# Design review of a nanobody against a MoaD/ThiS family protein

The target was a MoaD/ThiS family protein from Rhodospirillales.

Target sequence, possibly one domain of the protein: MASATVKLYASLSDYLPPGTKANAVKVLLPSDEATVEAILAQFNVPMEQCHLVLLNGLFIAPSHRADCTVADGDTVAAWPPVAGG

Starting nanobody, numbered sequentially along the chain: QVQLQESGGGLVQAGGSLRLSCAASGTILRNHVEGWYRQAPGKERELVASIFDDGETYYADSVKGRFTISRDNAKNTVYLQMNSLKPEDTAVYYCAVLEVDVSSDFRAYEYWGQGTQVTVSS

Predicted starting complex, target first:
């Protein structure tokens, strides 16, 4: 089964399961067409709180998150707006 | 390390315009976003507008259509053009940069200016 790692930082770490280590959790990919947006939505994070999003260390603009697919072994990382806004 | 300096604030009558500038000095990393925030007395600081590496922008609903964020890469400066100003826009405006160093396990850095006062009188 394909899987990706999701890292949620700062106030977004509140959406991770209790006991999560290193701000990171592995998720099973539901298909080979799973998107960055779909992966982040599994955590019930409000999309307006996902301010900076990286796929494998590369910035993914908000307009592209619904079209950017996530592959096996990828890492998606997200941060909230500065100062929690 | 990035240092930020705001300018362009002041007193303006409702319906007027101001342009804020945020000059940045220091090394710009690849994974960053630049933004304008504001804080009115007794309220929490809120994001007003952002500009990303690829030029995409974001605006809070309260300022859409009235404010425009832009960047001049040659001057390493970000601008906020504020039109049709309302008394509700009165706040201290801060520019900020969030940058992430992927080589250090996604360590994040926040850089803030000292703020510039915008006062909109009725």

All structures and outcomes here were computed, and none was confirmed by experiment.

Step 1. For the S50V variant, binding to the target was predicted to deteriorate. In the starting design, S50 in CDR2 formed a hydrogen bond with the target's H51. Valine has no hydroxyl and adds a branched nonpolar group, and either difference may have mattered. The variant could not be placed reliably on the target, and the starting sequence remained the working design.

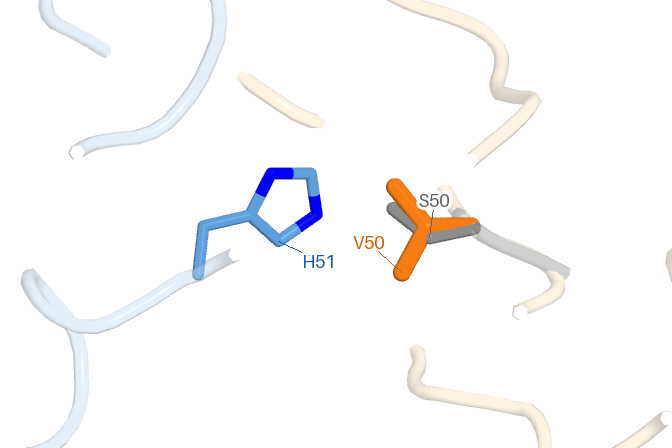
S50V laid onto the earlier design's pose beside target H51, with the old side chain gray, the new one orange and target residues blue. Here and below, any dashes link polar atoms that lie close in one sampled model; the text follows the consensus of the predictions, so the two can differ.

Step 2. Binding-wise, the L98F variant was modelled as impaired. L98 in CDR3 sat against a hydrophobic patch formed by the target's L52, W79 and V82. Phenylalanine is also hydrophobic, so its larger, rigid ring was the likelier problem, although no dependable structure emerged to show this. Leucine stayed.

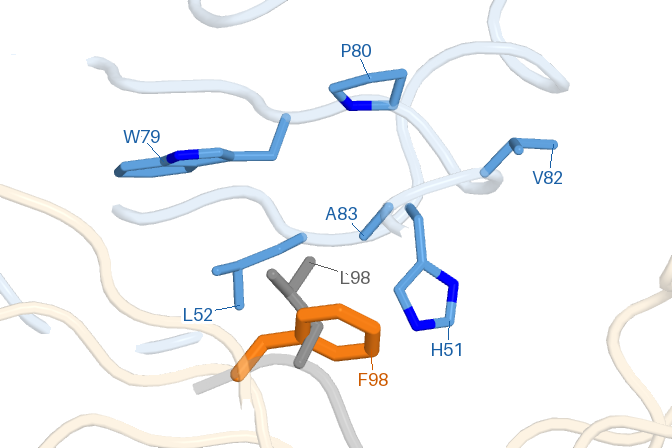
L98F with target H51, L52, W79, P80, V82 and A83.

Step 3. With V102H, the binder was predicted to hold the target less firmly. V102 in CDR3 lay against the target's G57, a loop residue with no side chain to cover its backbone. A compact valine may fit that surface better than a larger, polar imidazole, but the variant's placement was uncertain. The mutation was dropped.

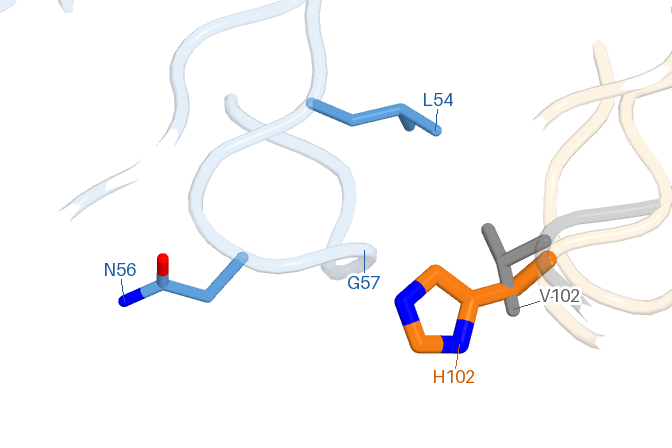
V102H with target L54, N56 and G57.

Step 4. After V33M, the computed affinity for the target was probably lower. V33 in CDR1 rested against the target's H51. Methionine keeps the nonpolar character but is longer and more flexible, which may have been awkward at such close range. Its own contacts could not be established, and valine was retained.

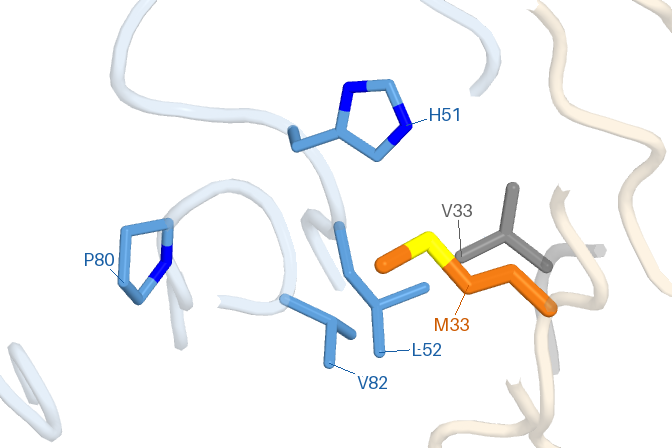
V33M with target H51, L52, P80 and V82.

Step 5. In the presence of F52D, modelled binding appeared diminished. F52 in CDR2 met the target's F59 and P62, whose rings make good partners for an aromatic side chain. Aspartate presumably removed that packing and brought a charge to a nonpolar surface. The variant had no convincing bound arrangement and was set aside.

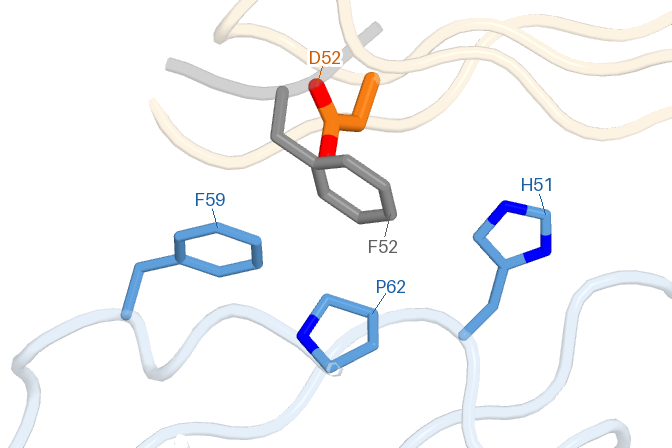
F52D with target H51, F59 and P62.

Step 6. For the V33H variant, binding was expected to weaken. Histidine put a polar ring where the binder's valine had touched the target's H51, and the complex became poorly defined. Methionine and histidine differ in polarity but are both larger than valine, suggesting that room at this CDR1 position was limited. V33 stayed.

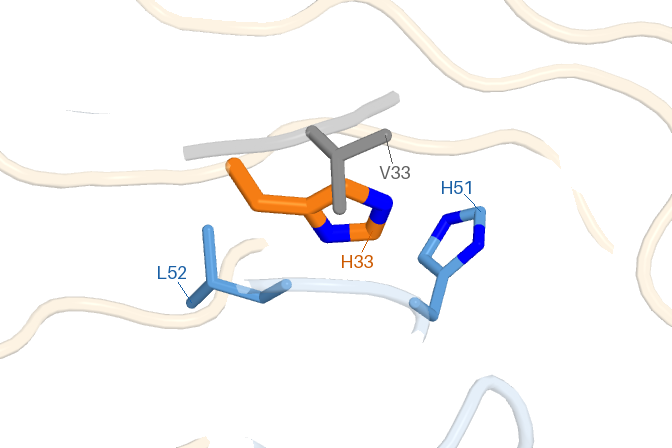
V33H with target H51 and L52.

Step 7. In predicted binding, the E56S variant was essentially unchanged. E56 in CDR2 contacted the target's A61 and S63 and hydrogen-bonded to the side chain and backbone of S63. The shorter serine only grazed the target's A61 and P62. The glutamate's hydrogen bonds therefore seemed to add little, perhaps because water could replace them. With nothing gained, E56 was kept.

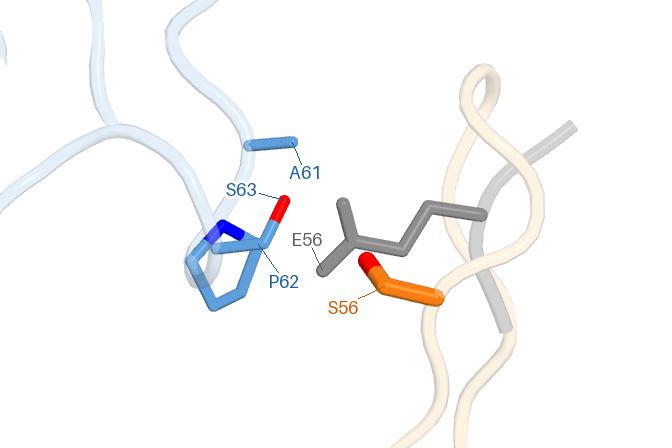
E56S with target A61, P62 and S63.

Step 8. With F106Q, the binder held the target less firmly in the prediction. F106 in CDR3 lay among the target's K7, Y9, L54 and W79, strand residues offering aromatic and aliphatic surface. A flexible, polar glutamine was likely a poor substitute for a broad ring there. No trustworthy complex was obtained, and the mutation was discarded.

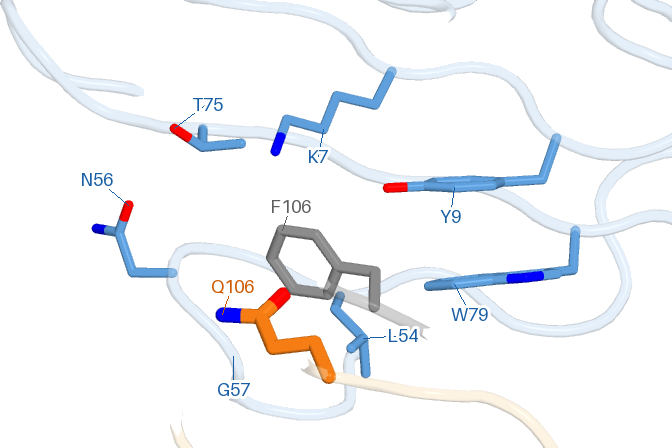
F106Q with target residues including K7, Y9, L54 and W79.

Step 9. After E110K, the predicted affinity was lower. E110 in CDR3 leaned against the target's V82, while the lysine variant could not be positioned with confidence. The glutamate had no salt bridge to the target, so its contacts did not explain the cost of reversing the charge. The working design was still the starting sequence.

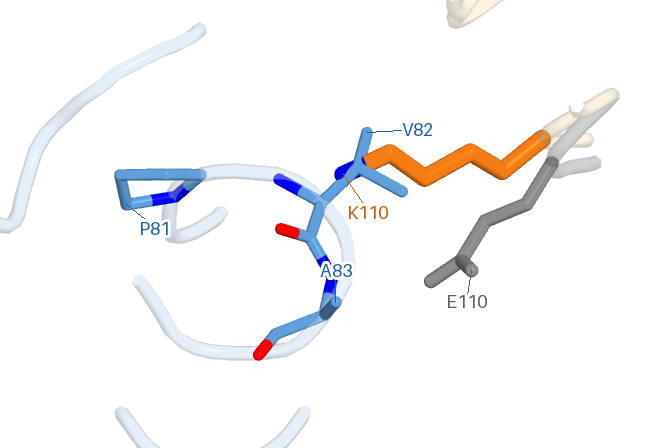
E110K laid onto the earlier design's pose, with target P81, V82 and A83.

Step 10. In the presence of D53P, modelled binding appeared greatly enhanced. D53 in CDR2 had made no consistent contact, whereas proline settled against the target's F59. Elsewhere, the binder's N31 gained a hydrogen bond to the F59 backbone, and its framework residue W112 reached the target's G84. The hydrogen bond from binder S50 to target H51 disappeared, as did the salt bridge from binder D105 to target K7, so neither seemed essential. Proline may have helped both by offering a nonpolar ring to F59 and by stiffening CDR2. D53P entered the working design.

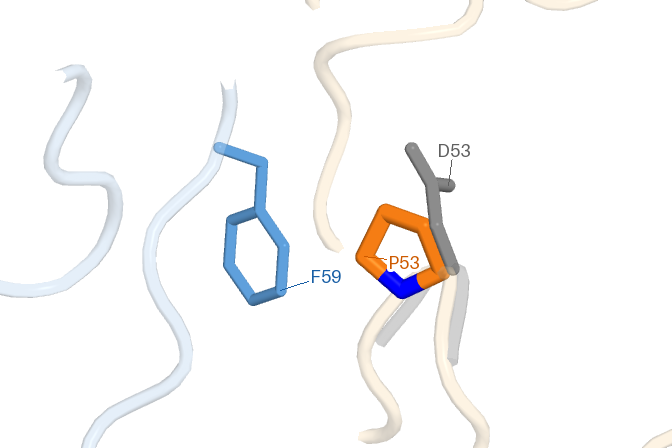
D53P with target F59.

Step 11. For the F106Y variant, binding was predicted to improve. In the working design, F106 touched the target's Y9, L54, A77 and W79. Tyrosine preserved those contacts and also reached the target's K7, while the binder's D54 came against the target's F59. Together with the glutamine result, this suggested that the site favored an aromatic ring and had room for a polar tip, plausibly because a lysine bordered it. F106Y was carried forward alongside D53P.

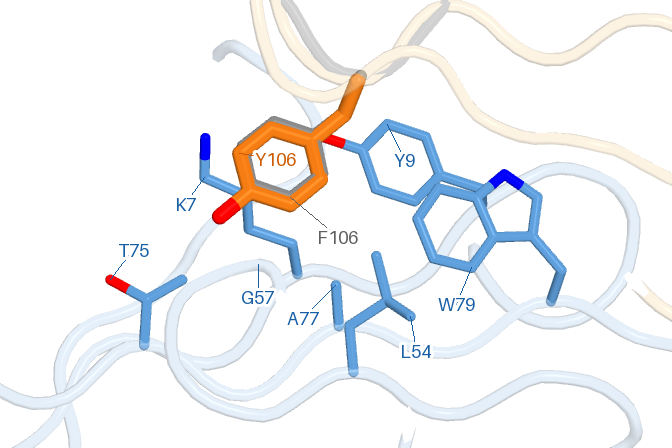
F106Y with target residues including K7, Y9, L54, A77 and W79.

Step 12. Binding-wise, the N31D variant was severely impaired in the prediction. N31 in CDR1 contacted the target's L54 and hydrogen-bonded to the backbone of its G57 and F59. Aspartate kept no stable contact. Although similar in shape, it lacks asparagine's hydrogen-bond donor, and a negative charge facing backbone carbonyls would plausibly be repelled. The binder's framework residue L47 also lost touch with the target's H51, and the return of the salt bridge from binder D105 to target K7 did not compensate. N31 was retained.

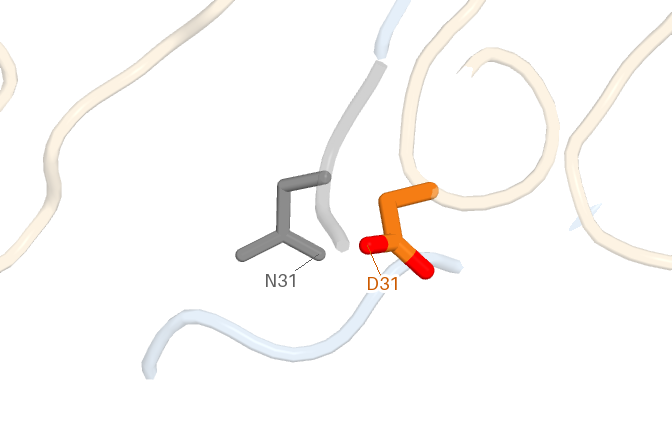
N31D with the old binder laid onto the new pose and no target residue close enough to be drawn.

Step 13. With F52Y, the binder was predicted to hold the target more firmly. The CDR2 ring stayed against the target's P62, gave up its contact with F59 and gained a hydrogen bond to the backbone of the target's H51. The binder's framework residue Y37 also formed a hydrogen bond with H51, and its E56 gained contact with the target's A61. The added hydroxyl likely supplied a polar anchor while preserving the aromatic surface that aspartate had lacked. The working design became D53P+F106Y+F52Y.

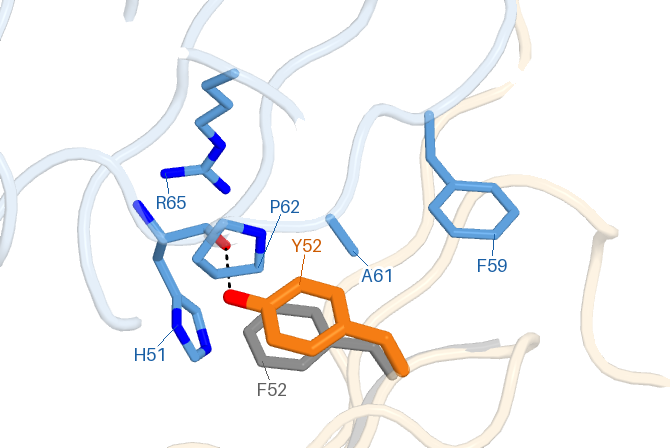
F52Y with target H51, F59, A61, P62 and R65.

Step 14. After L98F, now made in the updated working design, the computed affinity was again lower. This time the contacts could be read, and phenylalanine met the same target residues as leucine: L52, W79 and V82. Around it, however, binder V33 parted from target L52, binder Y37 from target P81, and binder A108 from target W79. A new contact between binder R45 and target G84 did not offset this. The bulkier ring may have propped its neighbors away from the target, which would also fit step 2. Leucine stayed.

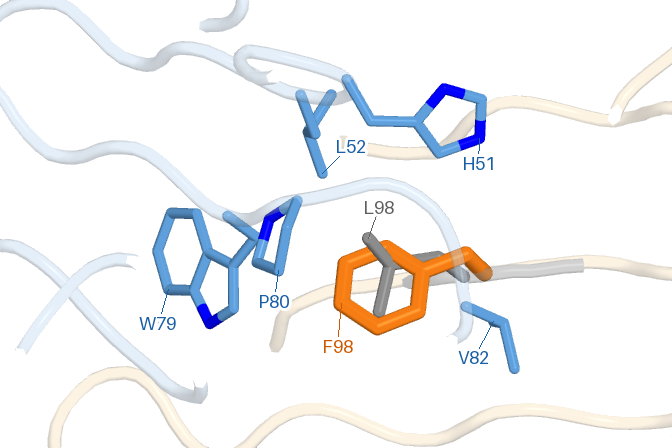
L98F with target H51, L52, W79, P80 and V82.

Step 15. In the presence of D105G, predicted binding appeared largely unaffected. D105 in CDR3 by now only brushed the target's K7 and Y9, and glycine kept a marginal contact with Y9. The binder's Y52 picked up the target's A61, while its Y106 lost the target's K7. The aspartate seemed to contribute little, in line with its dispensable salt bridge in step 10. The mutation was not adopted.

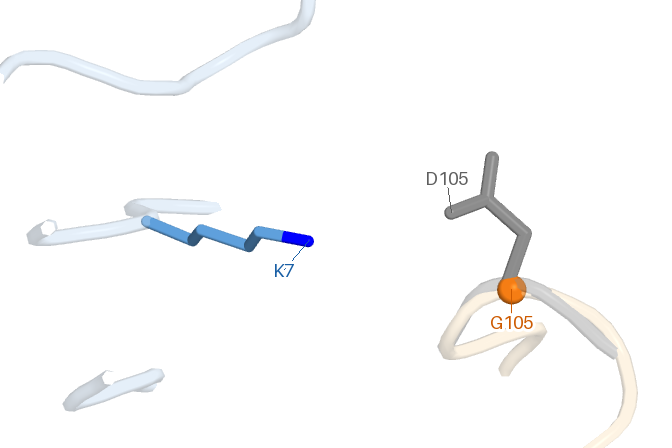
D105G with target K7.

Step 16. For the Y52L variant, binding was predicted to deteriorate sharply. Leucine touched the target's H51, F59 and P62 but could not reproduce tyrosine's hydrogen bond to the H51 backbone. The binder's N31 also lost its bond to the F59 backbone, and its Y37 lost both its bond to H51 and its contact with the target's P81. In exchange, binder S50 hydrogen-bonded to H51, binder Y58 touched H51, and binder D54 met the target's A61. These gains fell well short, suggesting that the aromatic ring and its hydroxyl helped seat the wider interface. Y52 was kept.

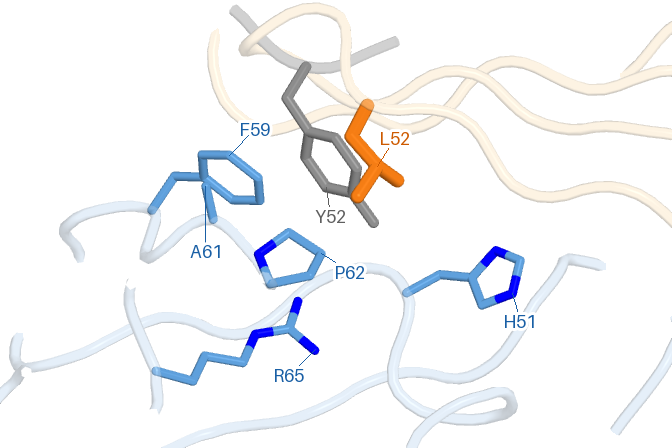
Y52L with target H51, F59, A61, P62 and R65.

Step 17. Binding-wise, the E56W variant was modelled as impaired. Tryptophan lay against the target's P62 and S63 without glutamate's hydrogen bonds to S63, and the binder's Y37 lost contact with the target's P81. Serine had given up the same bonds at no evident cost in the starting design, so the bulk of the indole beside this helix was the more plausible cause. The mutation was dropped.

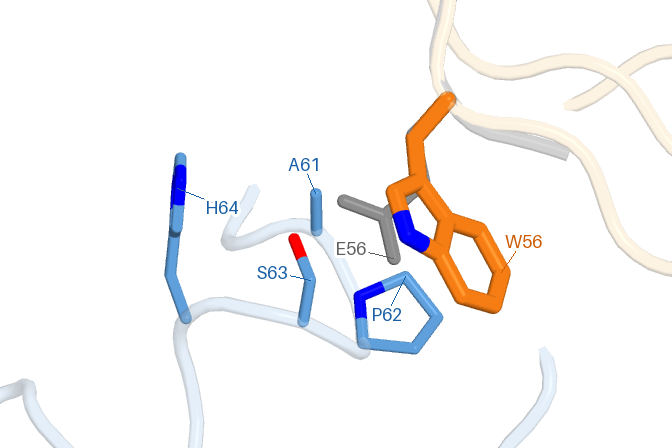
E56W with target A61, P62, S63 and H64.

The best design overall was F52Y+D53P+F106Y. It was predicted to bind far better than the starting nanobody, and its interface was modelled with confidence.

Final sequence: QVQLQESGGGLVQAGGSLRLSCAASGTILRNHVEGWYRQAPGKERELVASIYPDGETYYADSVKGRFTISRDNAKNTVYLQMNSLKPEDTAVYYCAVLEVDVSSDYRAYEYWGQGTQVTVSS

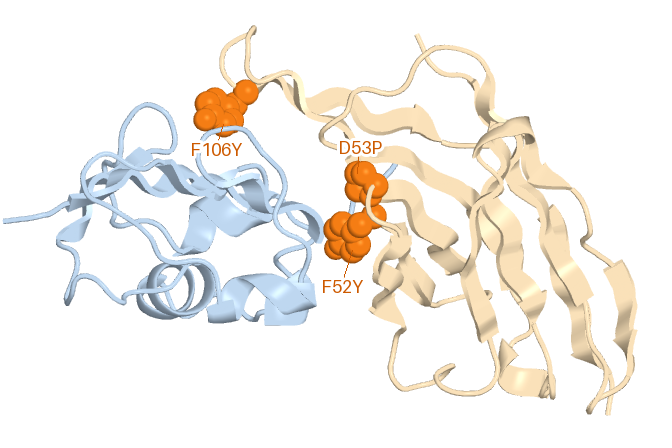
The whole final complex, with the target pale blue, the binder pale orange and the side chains of F52Y+D53P+F106Y as orange spheres.

The predictions favored a binder that paired close nonpolar packing with hydrogen bonds to the target's backbone. Around the target's H51, G57, F59 and P62, this meant a neutral amide at binder position 31, a tyrosine at 52 to bond to the H51 backbone, and a proline at 53 against F59. On the target's strands, binder position 106 called for an aromatic ring over Y9, L54, A77 and W79, with tyrosine the best of those tried.

Modest aliphatic side chains were preferred at binder V33, L98 and V102. The binder's V100 and A108 also met the target's W79, and its framework residues Y37, L47 and W112 covered the target loop from P81 to G84, but these were never mutated and their importance remained untested.

The predictions argued against larger side chains at binder positions 33, 98 and 102, tryptophan at 56, aspartate at 31, lysine at 110, and loss of the aromatic ring at 52 or 106. Binder positions 56 and 105 accepted smaller residues with little predicted change, making them the most plausible places to trim a side chain.